Biochemist: The target is a glutaredoxin family protein from an unclassified Arthrobacter: MTGAVEVFCRTGCGKCSAVRRWLAGLGHPVRMHDVTRDPEAAKRLAELGFTTLPALLTPDGRASAGSDPRTLADQLPMLKTARTDTEPGAPR

The starting binder is a nanobody, numbered sequentially along its chain: EVQLVESGGGQVETGGSLRLSCQASGSTDDIIFRAWFRQRPGKEREFVATINFSGDLTTYGSSVKGRFTISRDNAKSTVYLQMNSLKPEDTAVYYCYAFSTTGSSWGQGTQVTVSS

Where do they meet?

Structural biologist: On a helical stretch of the target, P39 to E47, and on nearby loops carrying R10, V35 to D38 and F50 to L53. All the structures and binding effects here come from computation, with nothing measured.

Biochemist: Taking the starting binder as the baseline, is T58V+F99V predicted to strengthen its hold?

Structural biologist: No, predicted binding gets much weaker. In the baseline, CDR3's F99 rests against the target's L45, T51, T52 and L53, while CDR2's T58 only grazes the target's P39. The mutant has no reliable placement. Valine probably cannot fill the ring's space, though the mutations aren't tested separately.

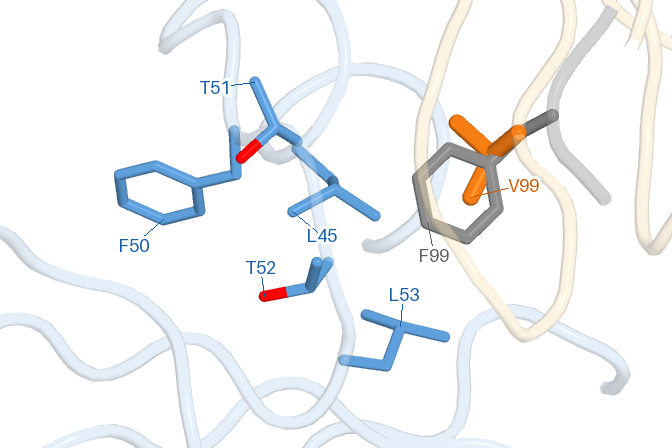
F99V beside target L45 and F50 to L53, with the old side chain gray, the new one orange and the target blue. Dashes in these pictures mark polar contacts in a single prediction; only those that persist from model to model count as bonds in the text.

Biochemist: Would ordering T58N+F99W give me a better binder?

Structural biologist: No, a worse one is expected, and its position on the target is uncertain. Tryptophan keeps an aromatic ring but may be too bulky for F99's spot. The asparagine could also contribute.

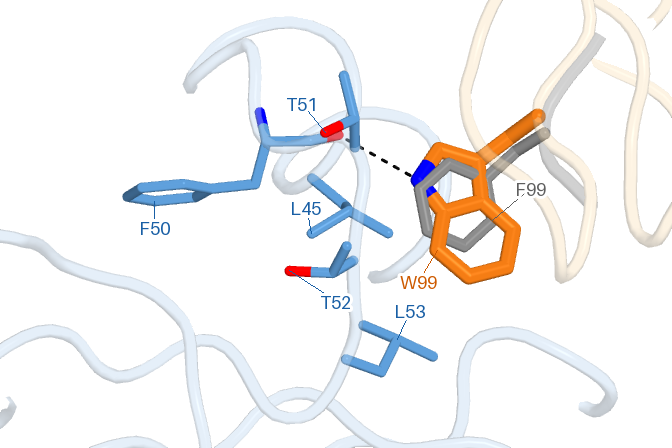
F99W with target L45 and F50 to L53.

Biochemist: Does F33H+T59S+T101I make this a weaker binder?

Structural biologist: Yes, far weaker in the prediction, with no dependable binding mode. CDR1's F33 normally covers the target's V35, A42, L45 and A46, a nonpolar patch likely to suit histidine poorly. But T59 also matters potentially, touching target P39, E40 and K43 and hydrogen-bonding to E40, and T101 meets target R10. The blame can't be divided.

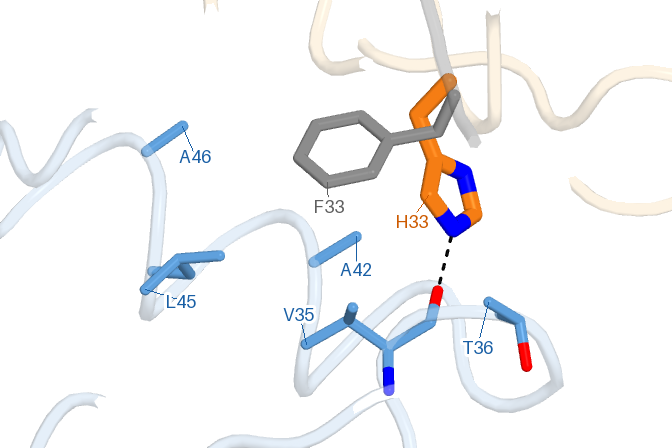
F33H with target V35, A42, L45 and A46.

Biochemist: Does I32G alone tighten the modelled grip?

Structural biologist: No, it loosens it greatly, and the mutant can't be placed with confidence. I32, in CDR1, lies against the target's R10, V35 and T36. Glycine removes that side chain and frees the backbone, so both packing and loop shape may suffer.

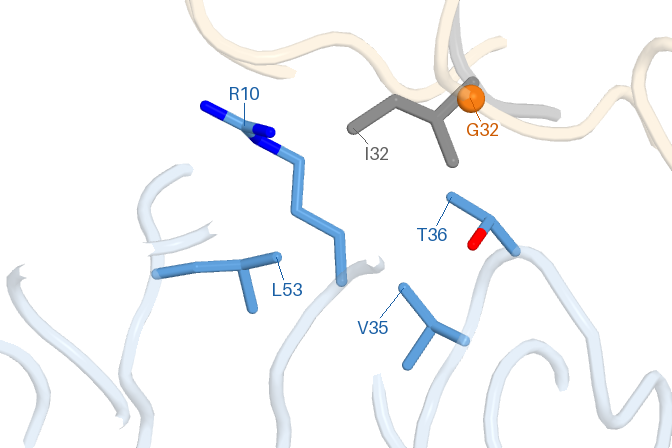
I32G near target R10, V35 and T36.

Biochemist: Would F33M be a better binder to order?

Structural biologist: No, it is predicted to be much worse, without a trustworthy fit. Methionine is still hydrophobic, so greasiness alone seems insufficient. The patch around target A42 and L45 probably favors a flat, rigid ring.

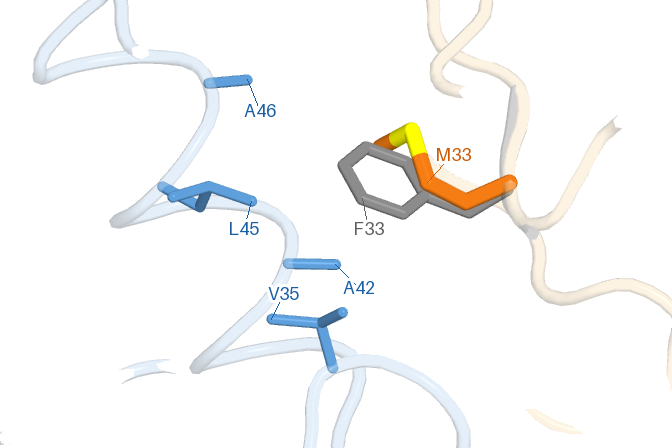
F33M laid onto the baseline's pose, with target V35, A42, L45 and A46.

Biochemist: Does I32Y+G103S weaken the binder?

Structural biologist: Yes, computed binding is weaker, and the arrangement is uncertain. Tyrosine may crowd the space I32 occupies beside target R10 and T36. CDR3's G103 only brushes target T51, but serine could alter that loop too.

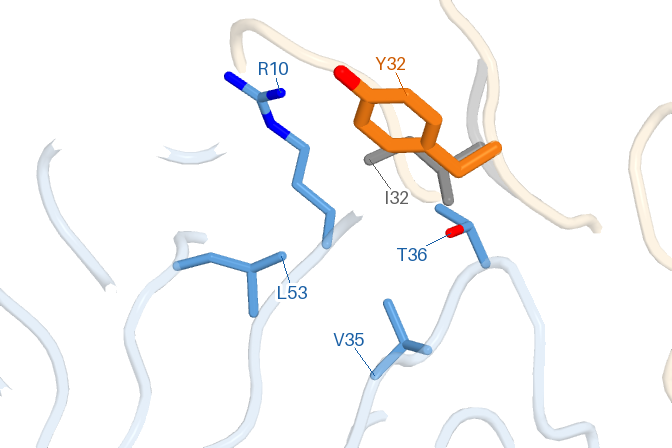
I32Y near target R10, V35 and T36.

Biochemist: Does T58Y+G103N strengthen the hold?

Structural biologist: No, predicted binding stays roughly where it was. Like their predecessors, Y58 just skims target P39 and N103 skims target T51. The binder's I32 loses its contact with V35, and T101 its contact with R10, at no evident net cost. The baseline stays.

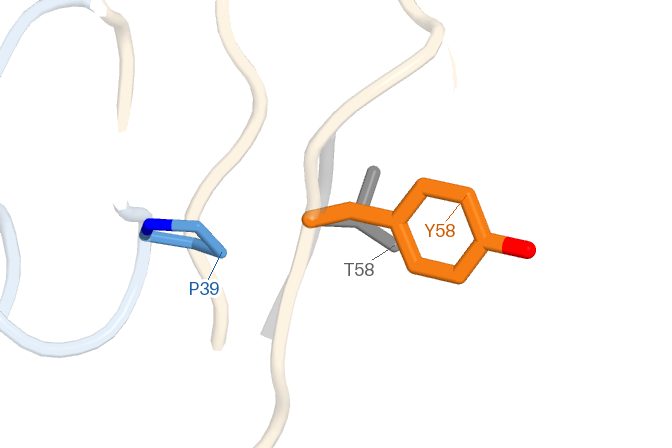
T58Y beside target P39.

Biochemist: Would ordering F33G+T101M+S104D get me something better?

Structural biologist: No, something far worse by the prediction, with no clear docking position. Glycine removes the ring from the hydrophobic patch, methionine replaces the threonine at target R10, and aspartate puts a charge where CDR3's S104 meets target T51. Losing the ring is my main suspect, but it isn't isolated here.

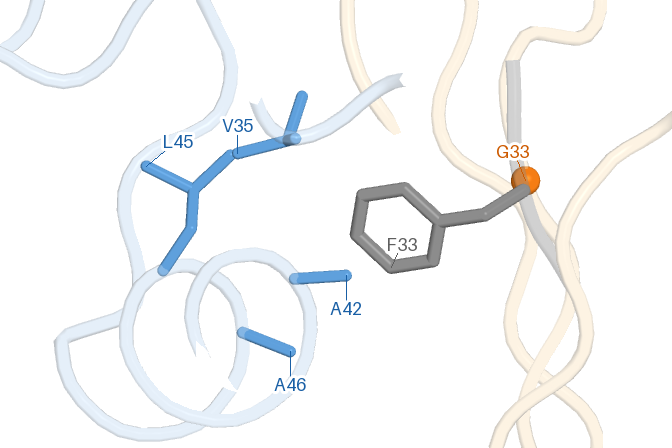
F33G laid onto the baseline's pose, with target V35, A42, L45 and A46.

Biochemist: Is T59W+F99L expected to bind more weakly?

Structural biologist: Yes, much more weakly, and its placement is unresolved. Tryptophan removes the hydroxyl of T59, the residue that hydrogen-bonds to target E40, and adds bulk against the helix. Leucine lacks F99's broad face for target L45 and L53. Either could be responsible.

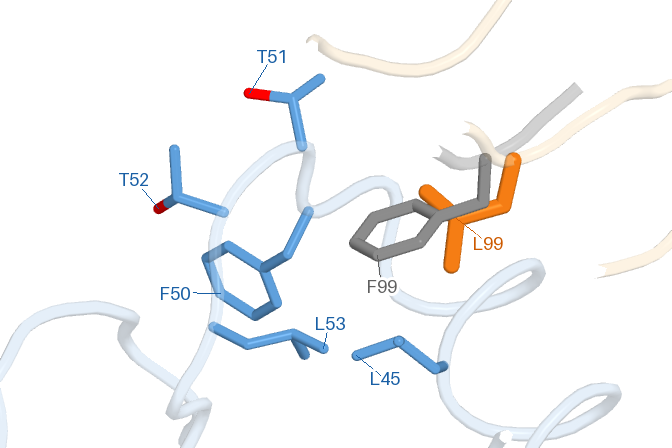
F99L with target L45 and F50 to L53.

Biochemist: Does F33N+T101V+G103S improve the hold on the target?

Structural biologist: No, modelled binding drops sharply, leaving no credible complex. The two CDR3 changes are modest in size, whereas asparagine offers a small polar amide to the target's nonpolar patch. That is the likelier cause, given F33M.

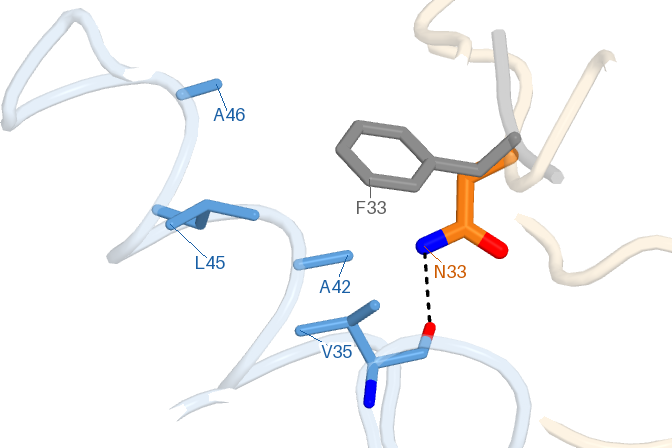
F33N with target V35, A42, L45 and A46.

Biochemist: Would I get a better binder by ordering Y97D?

Structural biologist: No, a much worse one is predicted, with no settled orientation. Y97, at the base of CDR3, leans on the target's A46. Aspartate takes away that ring and puts a negative charge by a methyl group, one residue from the target's acidic E47. Both changes are plausibly costly.

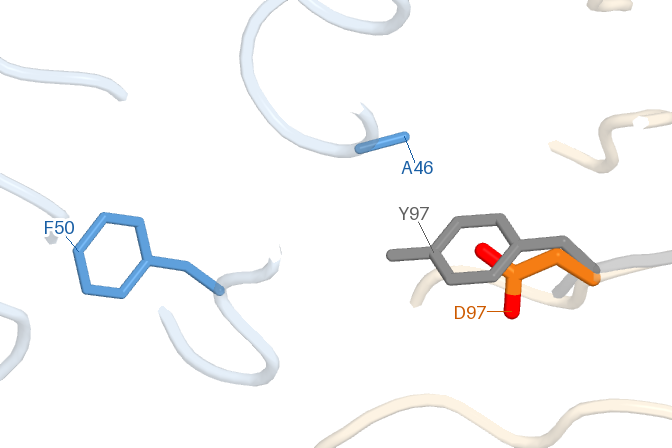
Y97D laid onto the baseline's pose, with target A46 and F50.

Biochemist: Does I32L+L57G make it a weaker binder?

Structural biologist: No, a far stronger one in the prediction. L32 keeps the target's R10 and T36 but drops V35. In CDR2, L57 lay against target R37 and P39, and G57 only grazes P39. Fewer contacts don't explain a gain. Leucine may fit more comfortably, or glycine may relieve strain, but neither is isolated. This pair becomes the baseline.

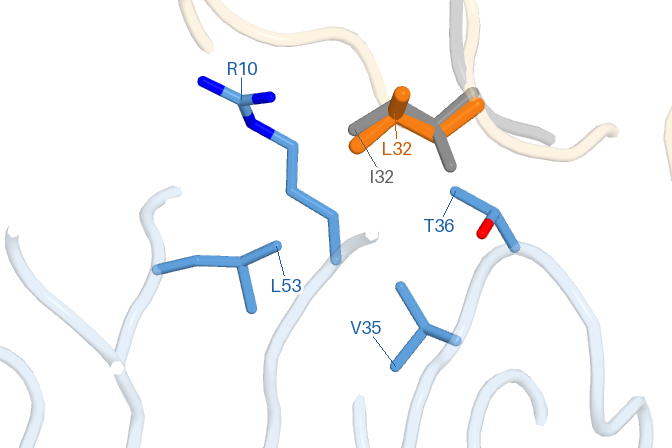
I32L near target R10, V35 and T36.

Biochemist: On that baseline, does F33G strengthen binding?

Structural biologist: No, computed binding gets much weaker, and no reliable pose emerges. This time the ring's removal is the only change, which supports the idea that covering target V35, A42, L45 and A46 anchors the interface.

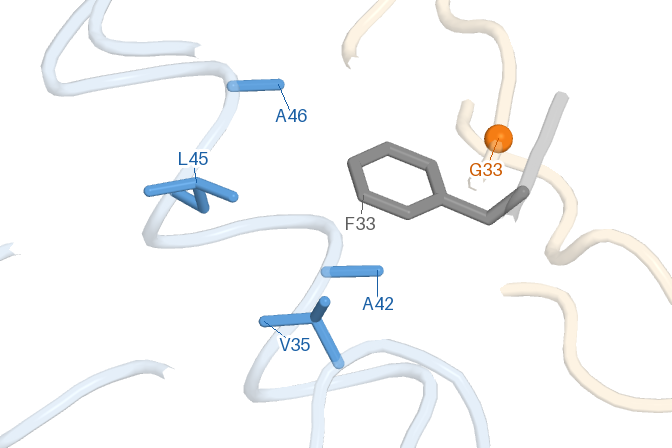
F33G with target V35, A42, L45 and A46.

Biochemist: Would ordering S104I give me a better binder than I have now?

Structural biologist: Yes, a better one is expected. Both serine and isoleucine touch target T51, so there is no new partner. The larger, nonpolar side chain probably covers more of that threonine, including its methyl group. S104I joins the baseline.

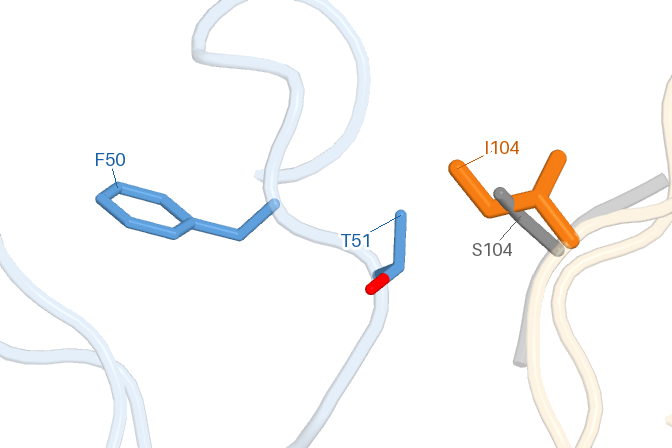
S104I beside target F50 and T51.

Biochemist: Does T58V+F99N+G103Q weaken binding?

Structural biologist: Yes, predicted binding is far weaker, and the mutant's position is doubtful. Positions 58 and 103 make only glancing contacts and have tolerated other residues. I therefore suspect N99, a short polar replacement for the ring against target L45 and L53.

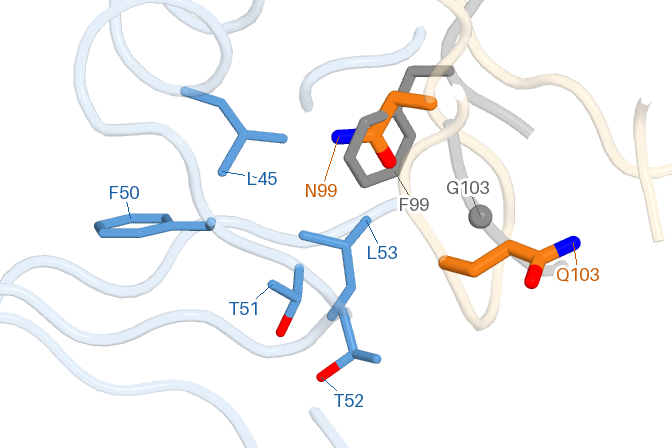
F99N+G103Q with target L45 and F50 to L53.

Biochemist: Does G57V+T59M+F99T give a stronger hold?

Structural biologist: No, a much weaker one is computed, with no convincing fit. Valine restores bulk near target P39, methionine can't reproduce T59's hydrogen bond to target E40, and threonine is much smaller than F99. Any of these could contribute.

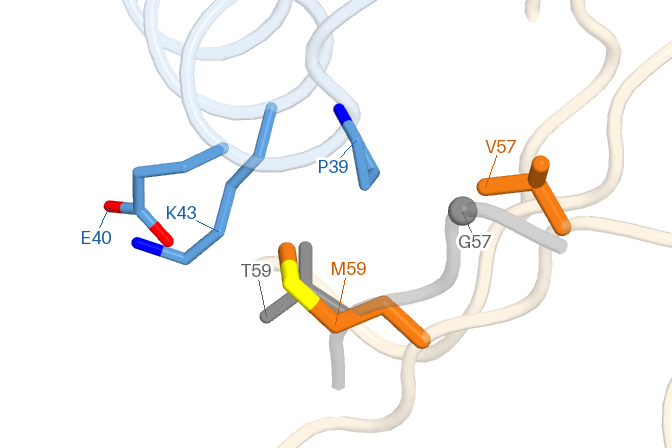
T59M+G57V with target P39, E40 and K43.

Biochemist: Would N52L+S54K+T101D be a better binder to order?

Structural biologist: Yes, it is predicted to be better. CDR2's N52 trades a hydrogen bond to the backbone of target R37 for leucine packing along R37, D38 and P39. T101, by now only brushing target R10, becomes an aspartate that forms a salt bridge with it. Position 54 has no steady contact before or after. The packing and the charge pair are both plausible causes, and all three mutations enter the baseline.

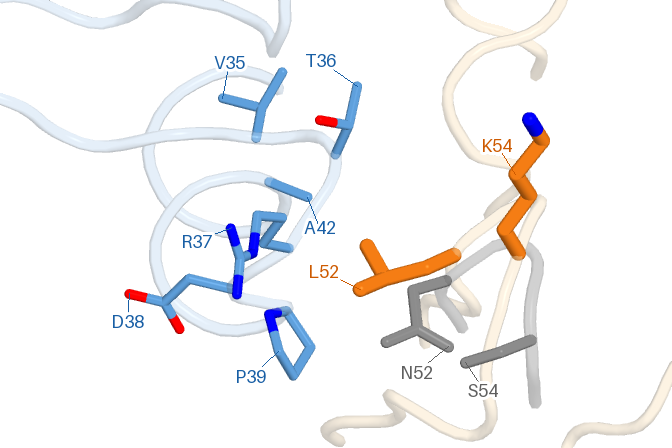
N52L+S54K with target V35 to P39 and A42.

Biochemist: Does T28V+R34T make the binder weaker?

Structural biologist: No, modelled binding is essentially unchanged. Neither CDR1 position makes lasting contact with the target, with the old residues or the new, which probably explains it. The baseline stands.

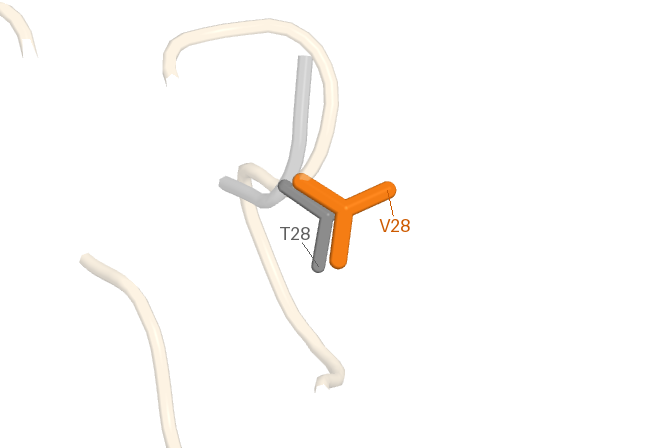
T28V, with no target residue close enough to be drawn.

Biochemist: Does D30E+G55T strengthen the hold?

Structural biologist: No, expected binding stays about the same. Position 30, in CDR1, has no steady target contact either way. In CDR2, T55 gains a light touch on target T36 and R37, while the binder's T50 loses its contact with P39. These small shifts may offset each other, and the mutations aren't kept.

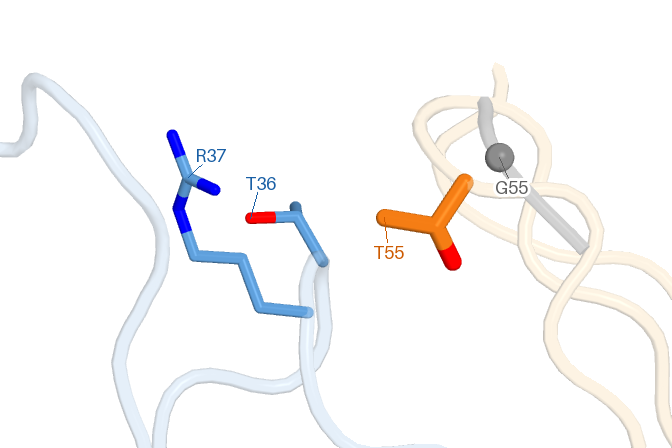
G55T beside target T36 and R37.

Biochemist: Which design comes out best overall?

Structural biologist: The one carrying I32L+N52L+S54K+L57G+T101D+S104I. It is predicted to bind far better than the starting nanobody, with a confidently modelled interface.

Its sequence is: EVQLVESGGGQVETGGSLRLSCQASGSTDDILFRAWFRQRPGKEREFVATILFKGDGTTYGSSVKGRFTISRDNAKSTVYLQMNSLKPEDTAVYYCYAFSDTGISWGQGTQVTVSS

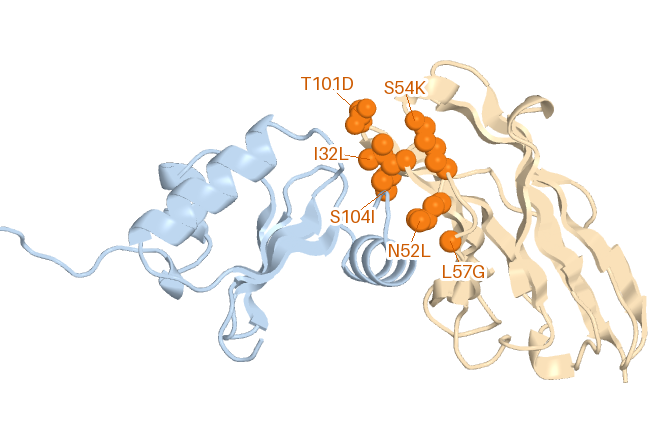
The whole final complex, with the target pale blue, the binder pale orange and side chains that differ from the start as orange spheres.

Biochemist: So what does this target want from a binder?

Structural biologist: The predictions favor aromatic rings on its nonpolar surface: F33 over target V35, A42, L45 and A46, Y97 on A46, and F99 against L45 and T51 to L53. Single mutations support the first two. Every replacement at 99 fares worse, but always alongside other changes. The binder's framework F37 and F47 also lie on the helix, though neither is varied.

Around that core, they favor a medium aliphatic residue at 32 for target R10 and T36, and isoleucine at 104 for T51. The best design also has leucine at 52 and glycine at 57 near target P39, T59 hydrogen-bonded to E40, and aspartate at 101 paired with R10, although those choices are only assessed in combination.

The predictions argue against replacing the rings with small, polar or flexible side chains, or stripping position 32 to glycine. Oversized residues at 32, 59 and 99 also look risky, while the changes tried at positions that scarcely reach the target show little benefit.